Editing a nanobody against a PqqD family protein

The target is a PqqD family protein from Mediterraneibacter: MKKEKGYILKRIADEYNIFPCGEKAEETQEVLTLSESAAWIYEHVEEADSVKVLAELLSEEYGIRAEEVLQDVQEVIDFLQEKGIVSPF

The starting nanobody, numbered sequentially rather than by an antibody scheme: QVQLVESGGGLVQAGGSLRLSCTASGRTFSILTVAWFRQAPGKEREFLATVRWGKGTTYYMDSVKGRFTISRDKGKNTVYLQMDSLKPEDTAVYYCTAKTVSVQPEEYWGQGTQVTVSS

Here is the predicted structure of the unmutated complex.
């Protein structure tokens, strides 16, 4: 899965925010606030070819059970795709 | 959905110790971290300590480091706050919170348990 160009993720005061930058900032000024886990998923989307693989990576990082959070990970990916921040699989 | 219930609060003499419990129910498998906060009368809510649910990694604010210990028992779905060397200034309502896998920032909060430290 690919990150769309023209976005940057920054941590500000314990919040994770995605900002448009460069030419993308001329098209939109929407800033997206993400949870810590959603930000982590965004940072690792290019390491995975499926939601299942992302859930397994999250499981390794946080010690949670991948199969138990598949739908939660899917919801994060659906949100990022709908906002045009990541490409479809 | 996660529900949290604190217990173990009460009245204790200065210099004493108390162990608080925070028991989680619901989608506990999705919990990433649990934290303790407190709020004294007329003051803002204060972050104290946090633990990663799966790995057990902890972090403490300097104000409580060395006196308070956070731990968890995955088998009981419970996080503890062991409070030692208590001072009257520690008098507050103590809350536990949980963060889960989610899109936007989302925290689940318990109802709180009162801790009163007498001099």
């Amino acid at each position: 899965m690919k990150k769309e160009k023209g976005y940057i993720l920054k941590r500000i005061a314990d919040e994770y925010n995605i900002f448009p930058c460069g030419e993308k900032a001329e098209e939109t000024q929407e800033v997206l606030t993400l949870s810590e886990s959603a930000a982590w998923i965004y940072e690792h989307v290019e390491e995975a070819d499926s939601v299942k693989v992302l859930a397994e990576l999250l499981s390794e990082e946080y010690g949670i059970r991948a199969e138990e959070v598949l739908q939660d990970v899917q919801e994060v990916i659906d949100f990022l795709q709908e906002k045009g921040i990541v490409s479809p699989f | 959905q996660v529900q949290l219930v604190e217990s173990g609060g009460g009245l204790v003499q200065a210099g004493g110790s108390l162990r608080l419990s925070c028991t989680a129910s619901g989608r506990t498998f999705s919990i990433l971290t649990v934290a303790w906060f407190r709020q004294a009368p007329g003051k803002e809510r204060e972050f104290l300590a946090t633990v990663r649910w799966g790995k057990g990694t902890t972090y403490y604010m300097d104000s409580v480091k060395g006196r308070f210990t956070i731990s968890r028992d995955k088998g009981k779905n419970t996080v503890y706050l062991q409070m030692d060397s208590l001072k009257p200034e520690d008098t507050a309502v103590y809350y536990c919170t949980a963060k889960t896998v989610s899109v936007q920032p989302e925290e689940y909060w318990g109802q709180g348990t009162q801790v009163t430290v007498s001099s």

All structures and binding changes here are computed, and none has been checked by measurement.

Step 1. Once I31M-bearing CDR1 is paired with a CDR2 edit, as I31->M + G54->H, predicted affinity is higher. G54 only grazes target Y62 and G63, whereas histidine rests against G63 and I64. M31 makes no lasting contact, so the added side chain at 54 is the likelier contributor, though neither edit is isolated. This design becomes the template.

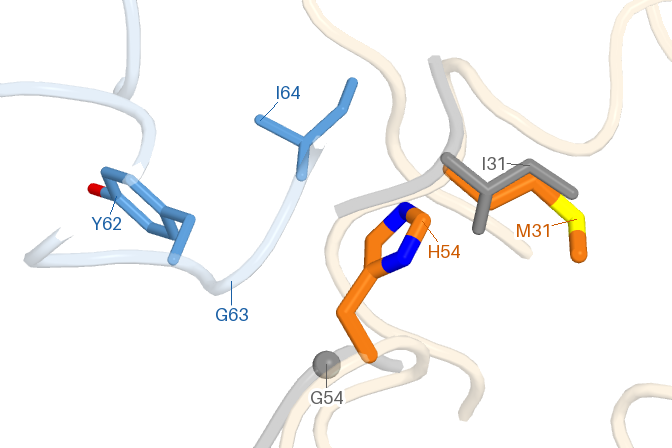
G54->H and I31->M near target Y62, G63 and I64, with old side chains gray, new ones orange and target residues blue. In every panel, a dashed line is a polar contact in that particular model; the discussion ignores those that don't recur across predictions.

Step 2. For the S30->A + Q104->F variant, computed affinity improves. Q104 hardly reaches target T33 and S35, while phenylalanine settles against target F79, plausibly burying nonpolar surface. Binder position 30 skims target I64 either way. Both edits join the template.

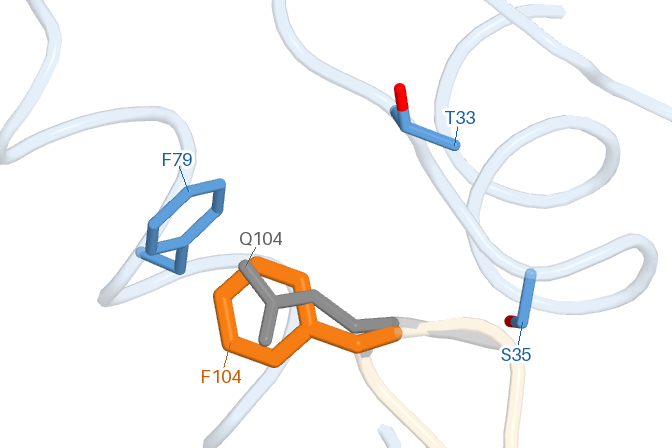
Q104->F with target T33, S35 and F79.

Step 3. Introducing F29->L + V101->L is predicted to lower binding. L29 still leans on target E68, and L101 adds target V69 to valine's contacts with L58 and D72. These contacts don't explain the decline. The template stays.

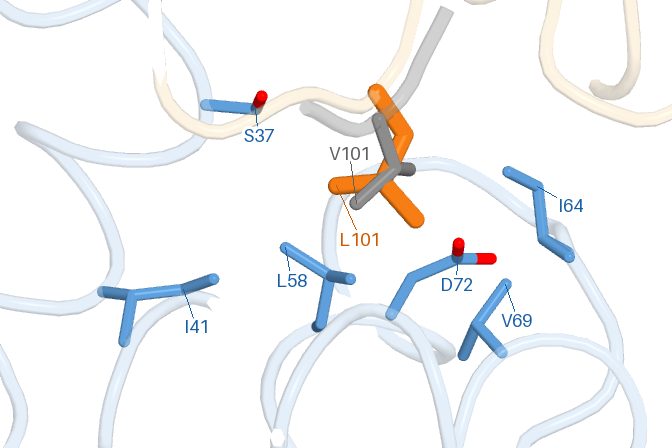
V101->L among target L58, V69 and D72.

Step 4. With F29->W + F104->Y, modelled binding is diminished. The new rings keep their target partners, E68 and F79, but binder V103 loses target E75. The larger, more polar aromatics may fit less comfortably, and neither is kept.

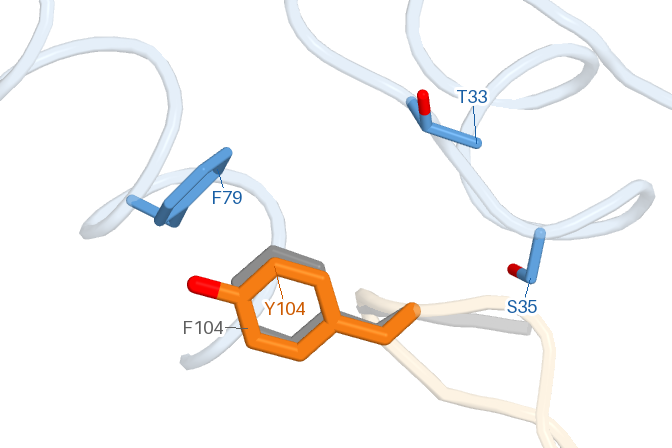
F104->Y beside target T33, S35 and F79.

Step 5. The predicted outlook for H54->W + V101->I is neutral. Tryptophan covers target G63 and I64 as histidine does. I101 adds target I64 and V69, but binder L32 loses I64 and binder V103 loses E75, so gains and losses may cancel. The template is unchanged.

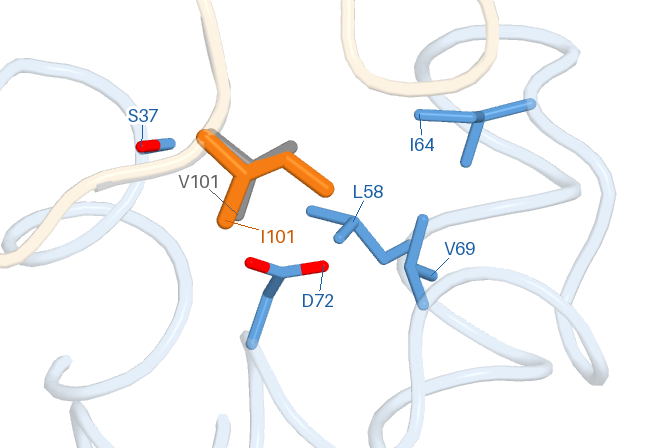
V101->I with target L58, I64, V69 and D72.

Step 6. Once L32->V + V101->R is in the sequence, expected affinity is much lower. The shorter V32 loses target I64, and R101 forms a salt bridge with target D72 but gives up L58. Binder F29 also loses target E68, and binder R52 its bonds to E61. The new charge pair apparently cannot repay that disruption.

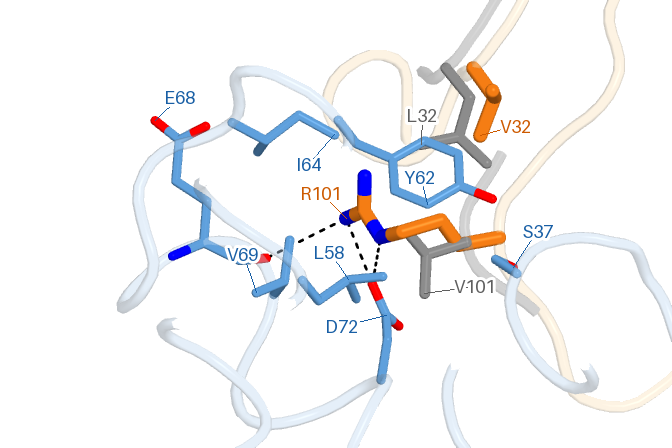
V101->R and L32->V near target L58, Y62, I64 and D72.

Step 7. For F29->T + R52->I, predicted affinity improves. Threonine hydrogen bonds to target E68, arguably a better partner for an acid than a phenyl ring. I52 exchanges arginine's bonds to target E61 for packing against Y62. Binder R27 gains a hydrogen bond to the target E68 backbone and binder K99 a salt bridge to E36, although V101 and V103 lose target L58 and E75. The pair shares the credit and enters the template.

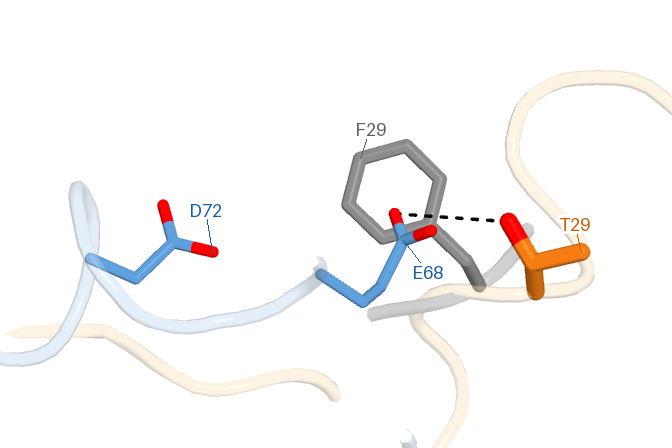
F29->T beside target E68 and D72.

Step 8. Introducing R27->S + F104->S is expected to lower binding sharply. S27 forfeits arginine's salt bridges to target E68 and D72, S104 no longer reaches target F79, and binder T29 loses its hydrogen bond. Serine seems too small for either job.

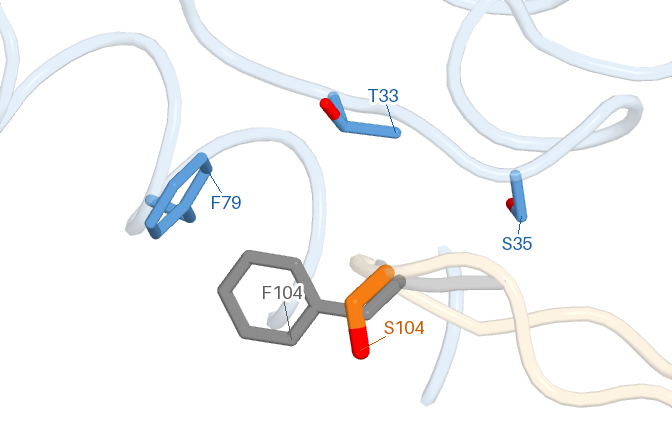
F104->S with target T33, S35 and F79.

Step 9. In the L32->E + F104->L mutant, computed binding is greatly diminished. L32 lies against target Y62 and I64. Glutamate loses I64 and, despite a hydrogen bond to target S37, brings its negative charge close to E36. L104 merely brushes target F79. Repulsion and lost aromatic packing could both contribute.

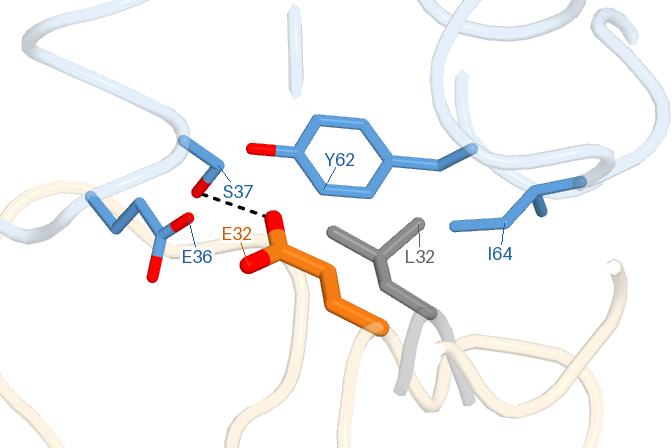
L32->E among target E36, S37, Y62 and I64.

Step 10. The predicted outlook for A30->L + V103->L is strongly negative. L103 retains the backbone bond to target S35 and the packing on V76 and F79, while L30 makes only glancing contacts. Binder R27, however, loses its bonds to target D72 and the E68 backbone, so the extra bulk may displace a useful neighbour.

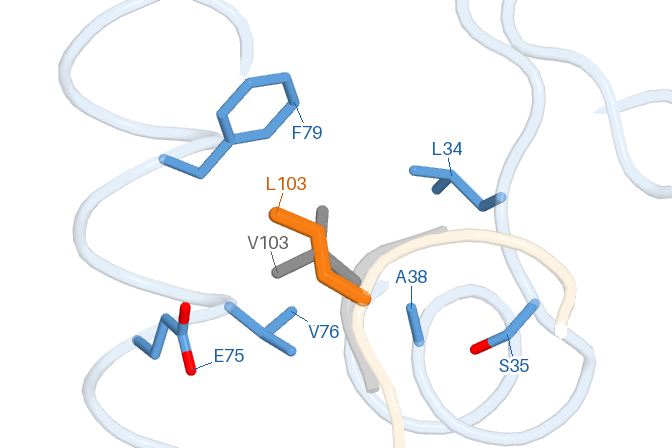
V103->L with target S35, E75, V76 and F79.

Step 11. Once T29->K + H54->Y is in place, modelled affinity is about the same. Lysine packs against target E68 in place of threonine's hydrogen bond, suggesting that bond is replaceable. Tyrosine, like histidine, lies over target G63 and I64. The step 7 design remains the template.

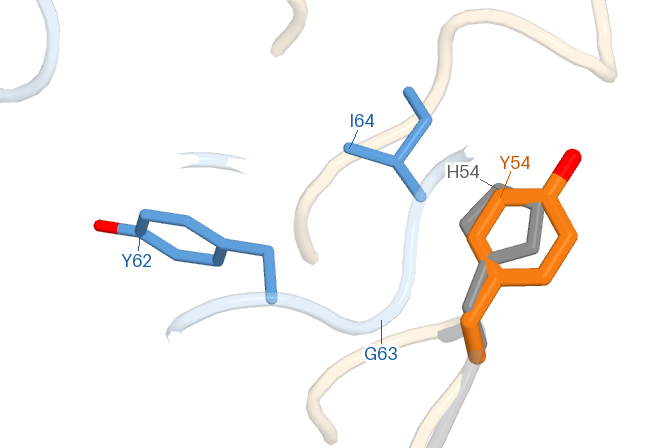
H54->Y near target Y62, G63 and I64.

Step 12. For the L32->F + V103->G variant, predicted affinity declines steeply. Glycine loses valine's hold on target V76 and F79, along with the backbone bond to S35. F32 spreads onto target E36 and S37, the nanobody shifts, and binder K55 loses its bonds to the target backbone. The valine side chain may help hold CDR3 in position.

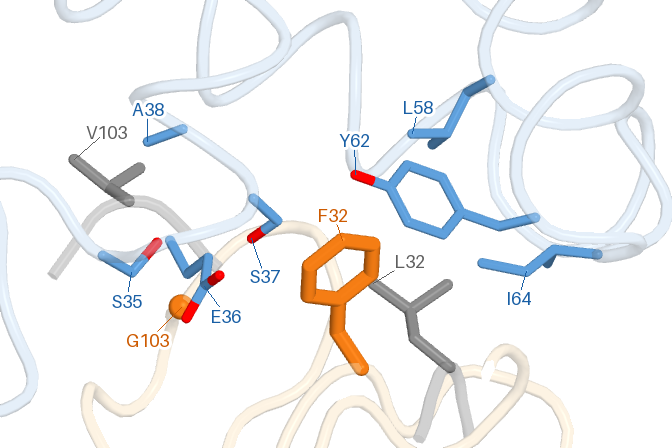
L32->F and V103->G with target S35, E36, S37, Y62 and I64.

Step 13. Introducing H54->V + V103->Q is predicted to weaken binding greatly. Both positions keep their target partners, so the contacts alone don't explain it. Possibly a polar amide is costly against target V76 and F79, or valine covers G63 and I64 less well than a ring.

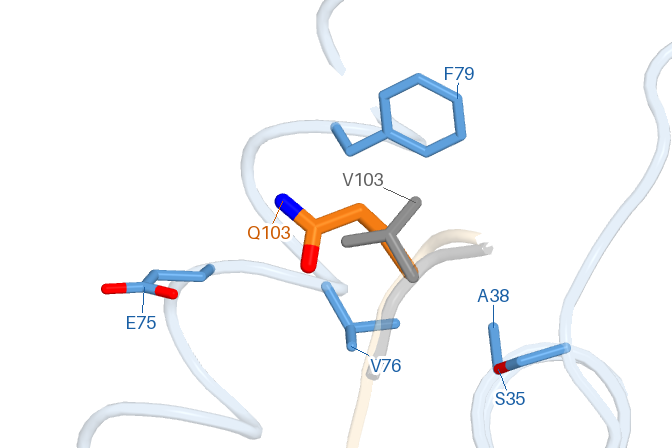
V103->Q beside target S35, V76 and F79.

Step 14. With L32->E + S102->T, expected binding is much diminished. T102 preserves serine's backbone hydrogen bonds to target S35 and S37, while E32 again loses target I64. Together with step 9, this casts suspicion on a charge at binder 32, although threonine's extra methyl may also matter.

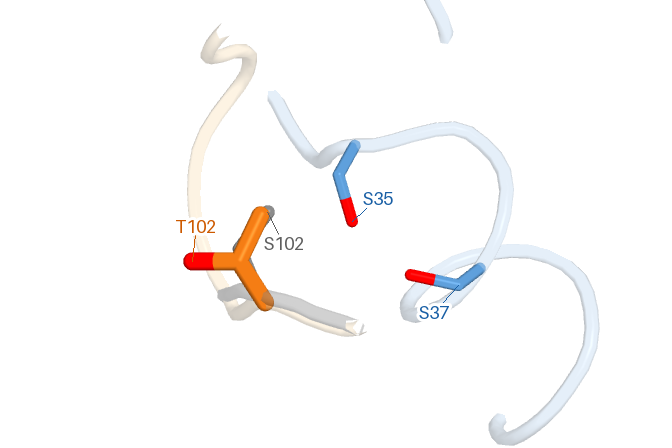
S102->T with target S35 and S37.

Step 15. The computed outlook for A30->T + H54->R is strongly negative. T30 gains packing against target V69, and R54 still contacts G63 and I64. As in step 10, a larger residue at binder 30 coincides with R27 losing its bond to the target E68 backbone. That, or the missing ring at 54, may be the cost.

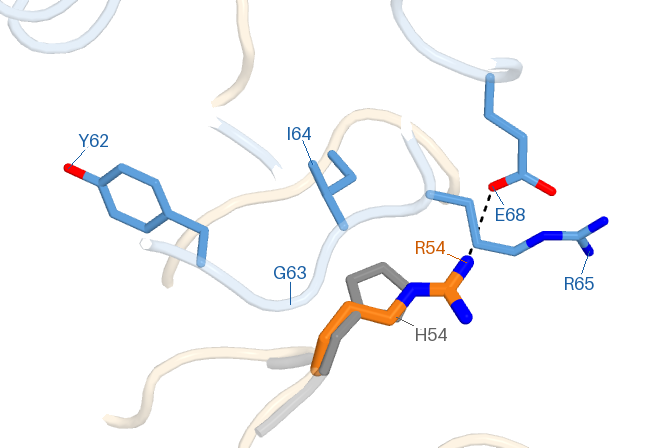
H54->R near target G63, I64, R65 and E68.

Step 16. Once I52->L + T100->P is in the sequence, predicted affinity is far lower. L52 still meets target Y62, and P100 only skims target S37, as threonine does. The contacts offer no explanation, though proline could restrict the shape of CDR3.

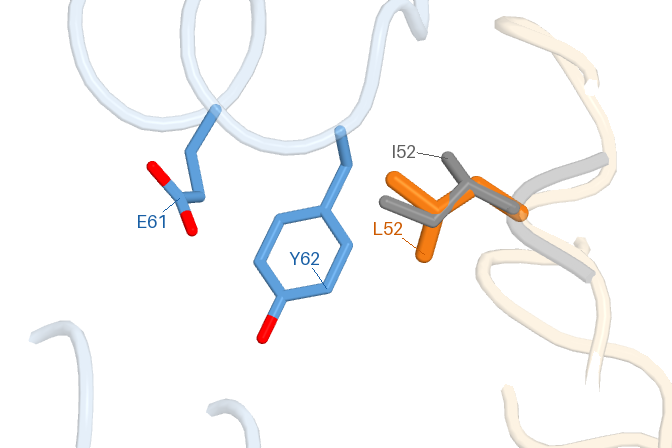
I52->L beside target E61 and Y62.

Step 17. For A30->L + K55->Q, modelled affinity falls a long way. Q55 keeps the hydrogen bonds to the target E60 and E61 backbone, but loses packing on E61 and the positive charge near these acids. L30 presses on target V69 and D72, while binder R27 and T29 lose hydrogen bonds to E68 and binder L32 loses I64. This suggests crowding in CDR1.

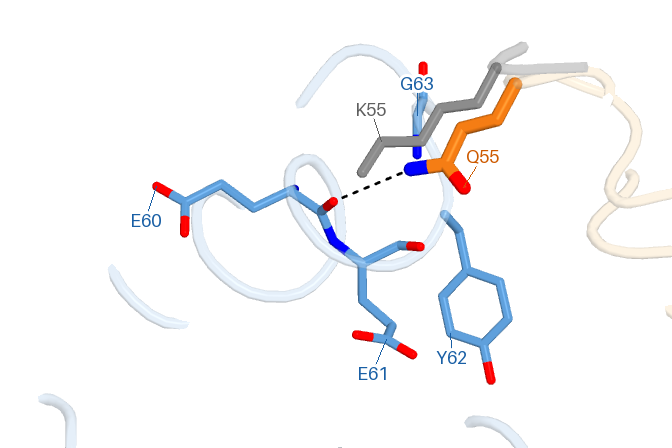
K55->Q with target E60, E61, Y62 and G63.

Step 18. Introducing R27->N + V101->Y is expected to lower binding severely. N27 makes none of arginine's bonds to target E68 and D72. Y101 reaches target S37, L58 and I64 but leaves D72, and binder L32 loses I64. The ring may compete with its neighbours for space while the acids lose their partner.

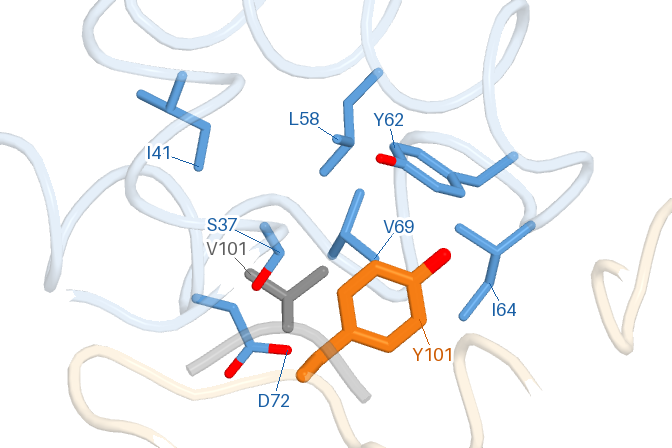
V101->Y among target S37, L58, I64, V69 and D72.

The best design overall is the step 7 template, carrying F29->T + S30->A + I31->M + R52->I + G54->H + Q104->F and predicted to bind far better than the start: QVQLVESGGGLVQAGGSLRLSCTASGRTTAMLTVAWFRQAPGKEREFLATVIWHKGTTYYMDSVKGRFTISRDKGKNTVYLQMDSLKPEDTAVYYCTAKTVSVFPEEYWGQGTQVTVSS

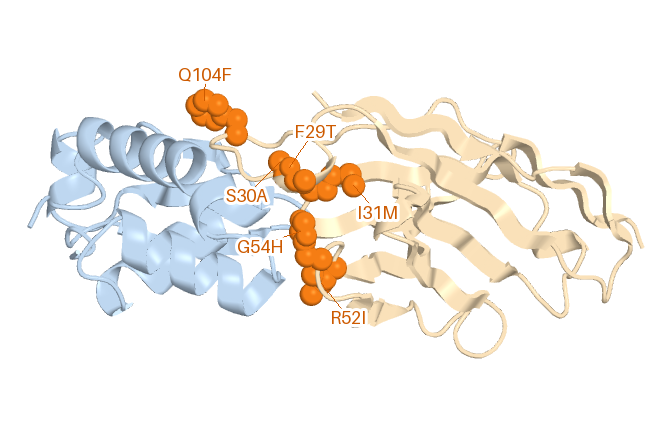
The final complex, with the target pale blue, the binder pale orange and side chains that differ from the start as orange spheres.

The predictions favor closely fitted nonpolar side chains, with positive charges facing the target's acids. Because the edits come in pairs, preferences at single positions are inferences. In CDR3, binder S102 and V103 use their backbones to bond with target S35, V103 and F104 cover the patch of target V76 and F79, and P105 lies along target T33 to S35. Valine looks best at 103, phenylalanine at 104, and valine or isoleucine at 101, against target V69 and D72.

Around target Y62 to I64, the favored binder residues are leucine at 32, isoleucine at 52 and a flat ring at 54. Binder R27 pairs with target E68 and D72, K55 with the E60 and E61 backbone, and K99 with E36, while a polar residue at binder 29 appears to suit E68. The predictions argue against shortening R27, enlarging A30, an acid at 32, proline at 100, arginine or tyrosine at 101, and replacing V103 or F104.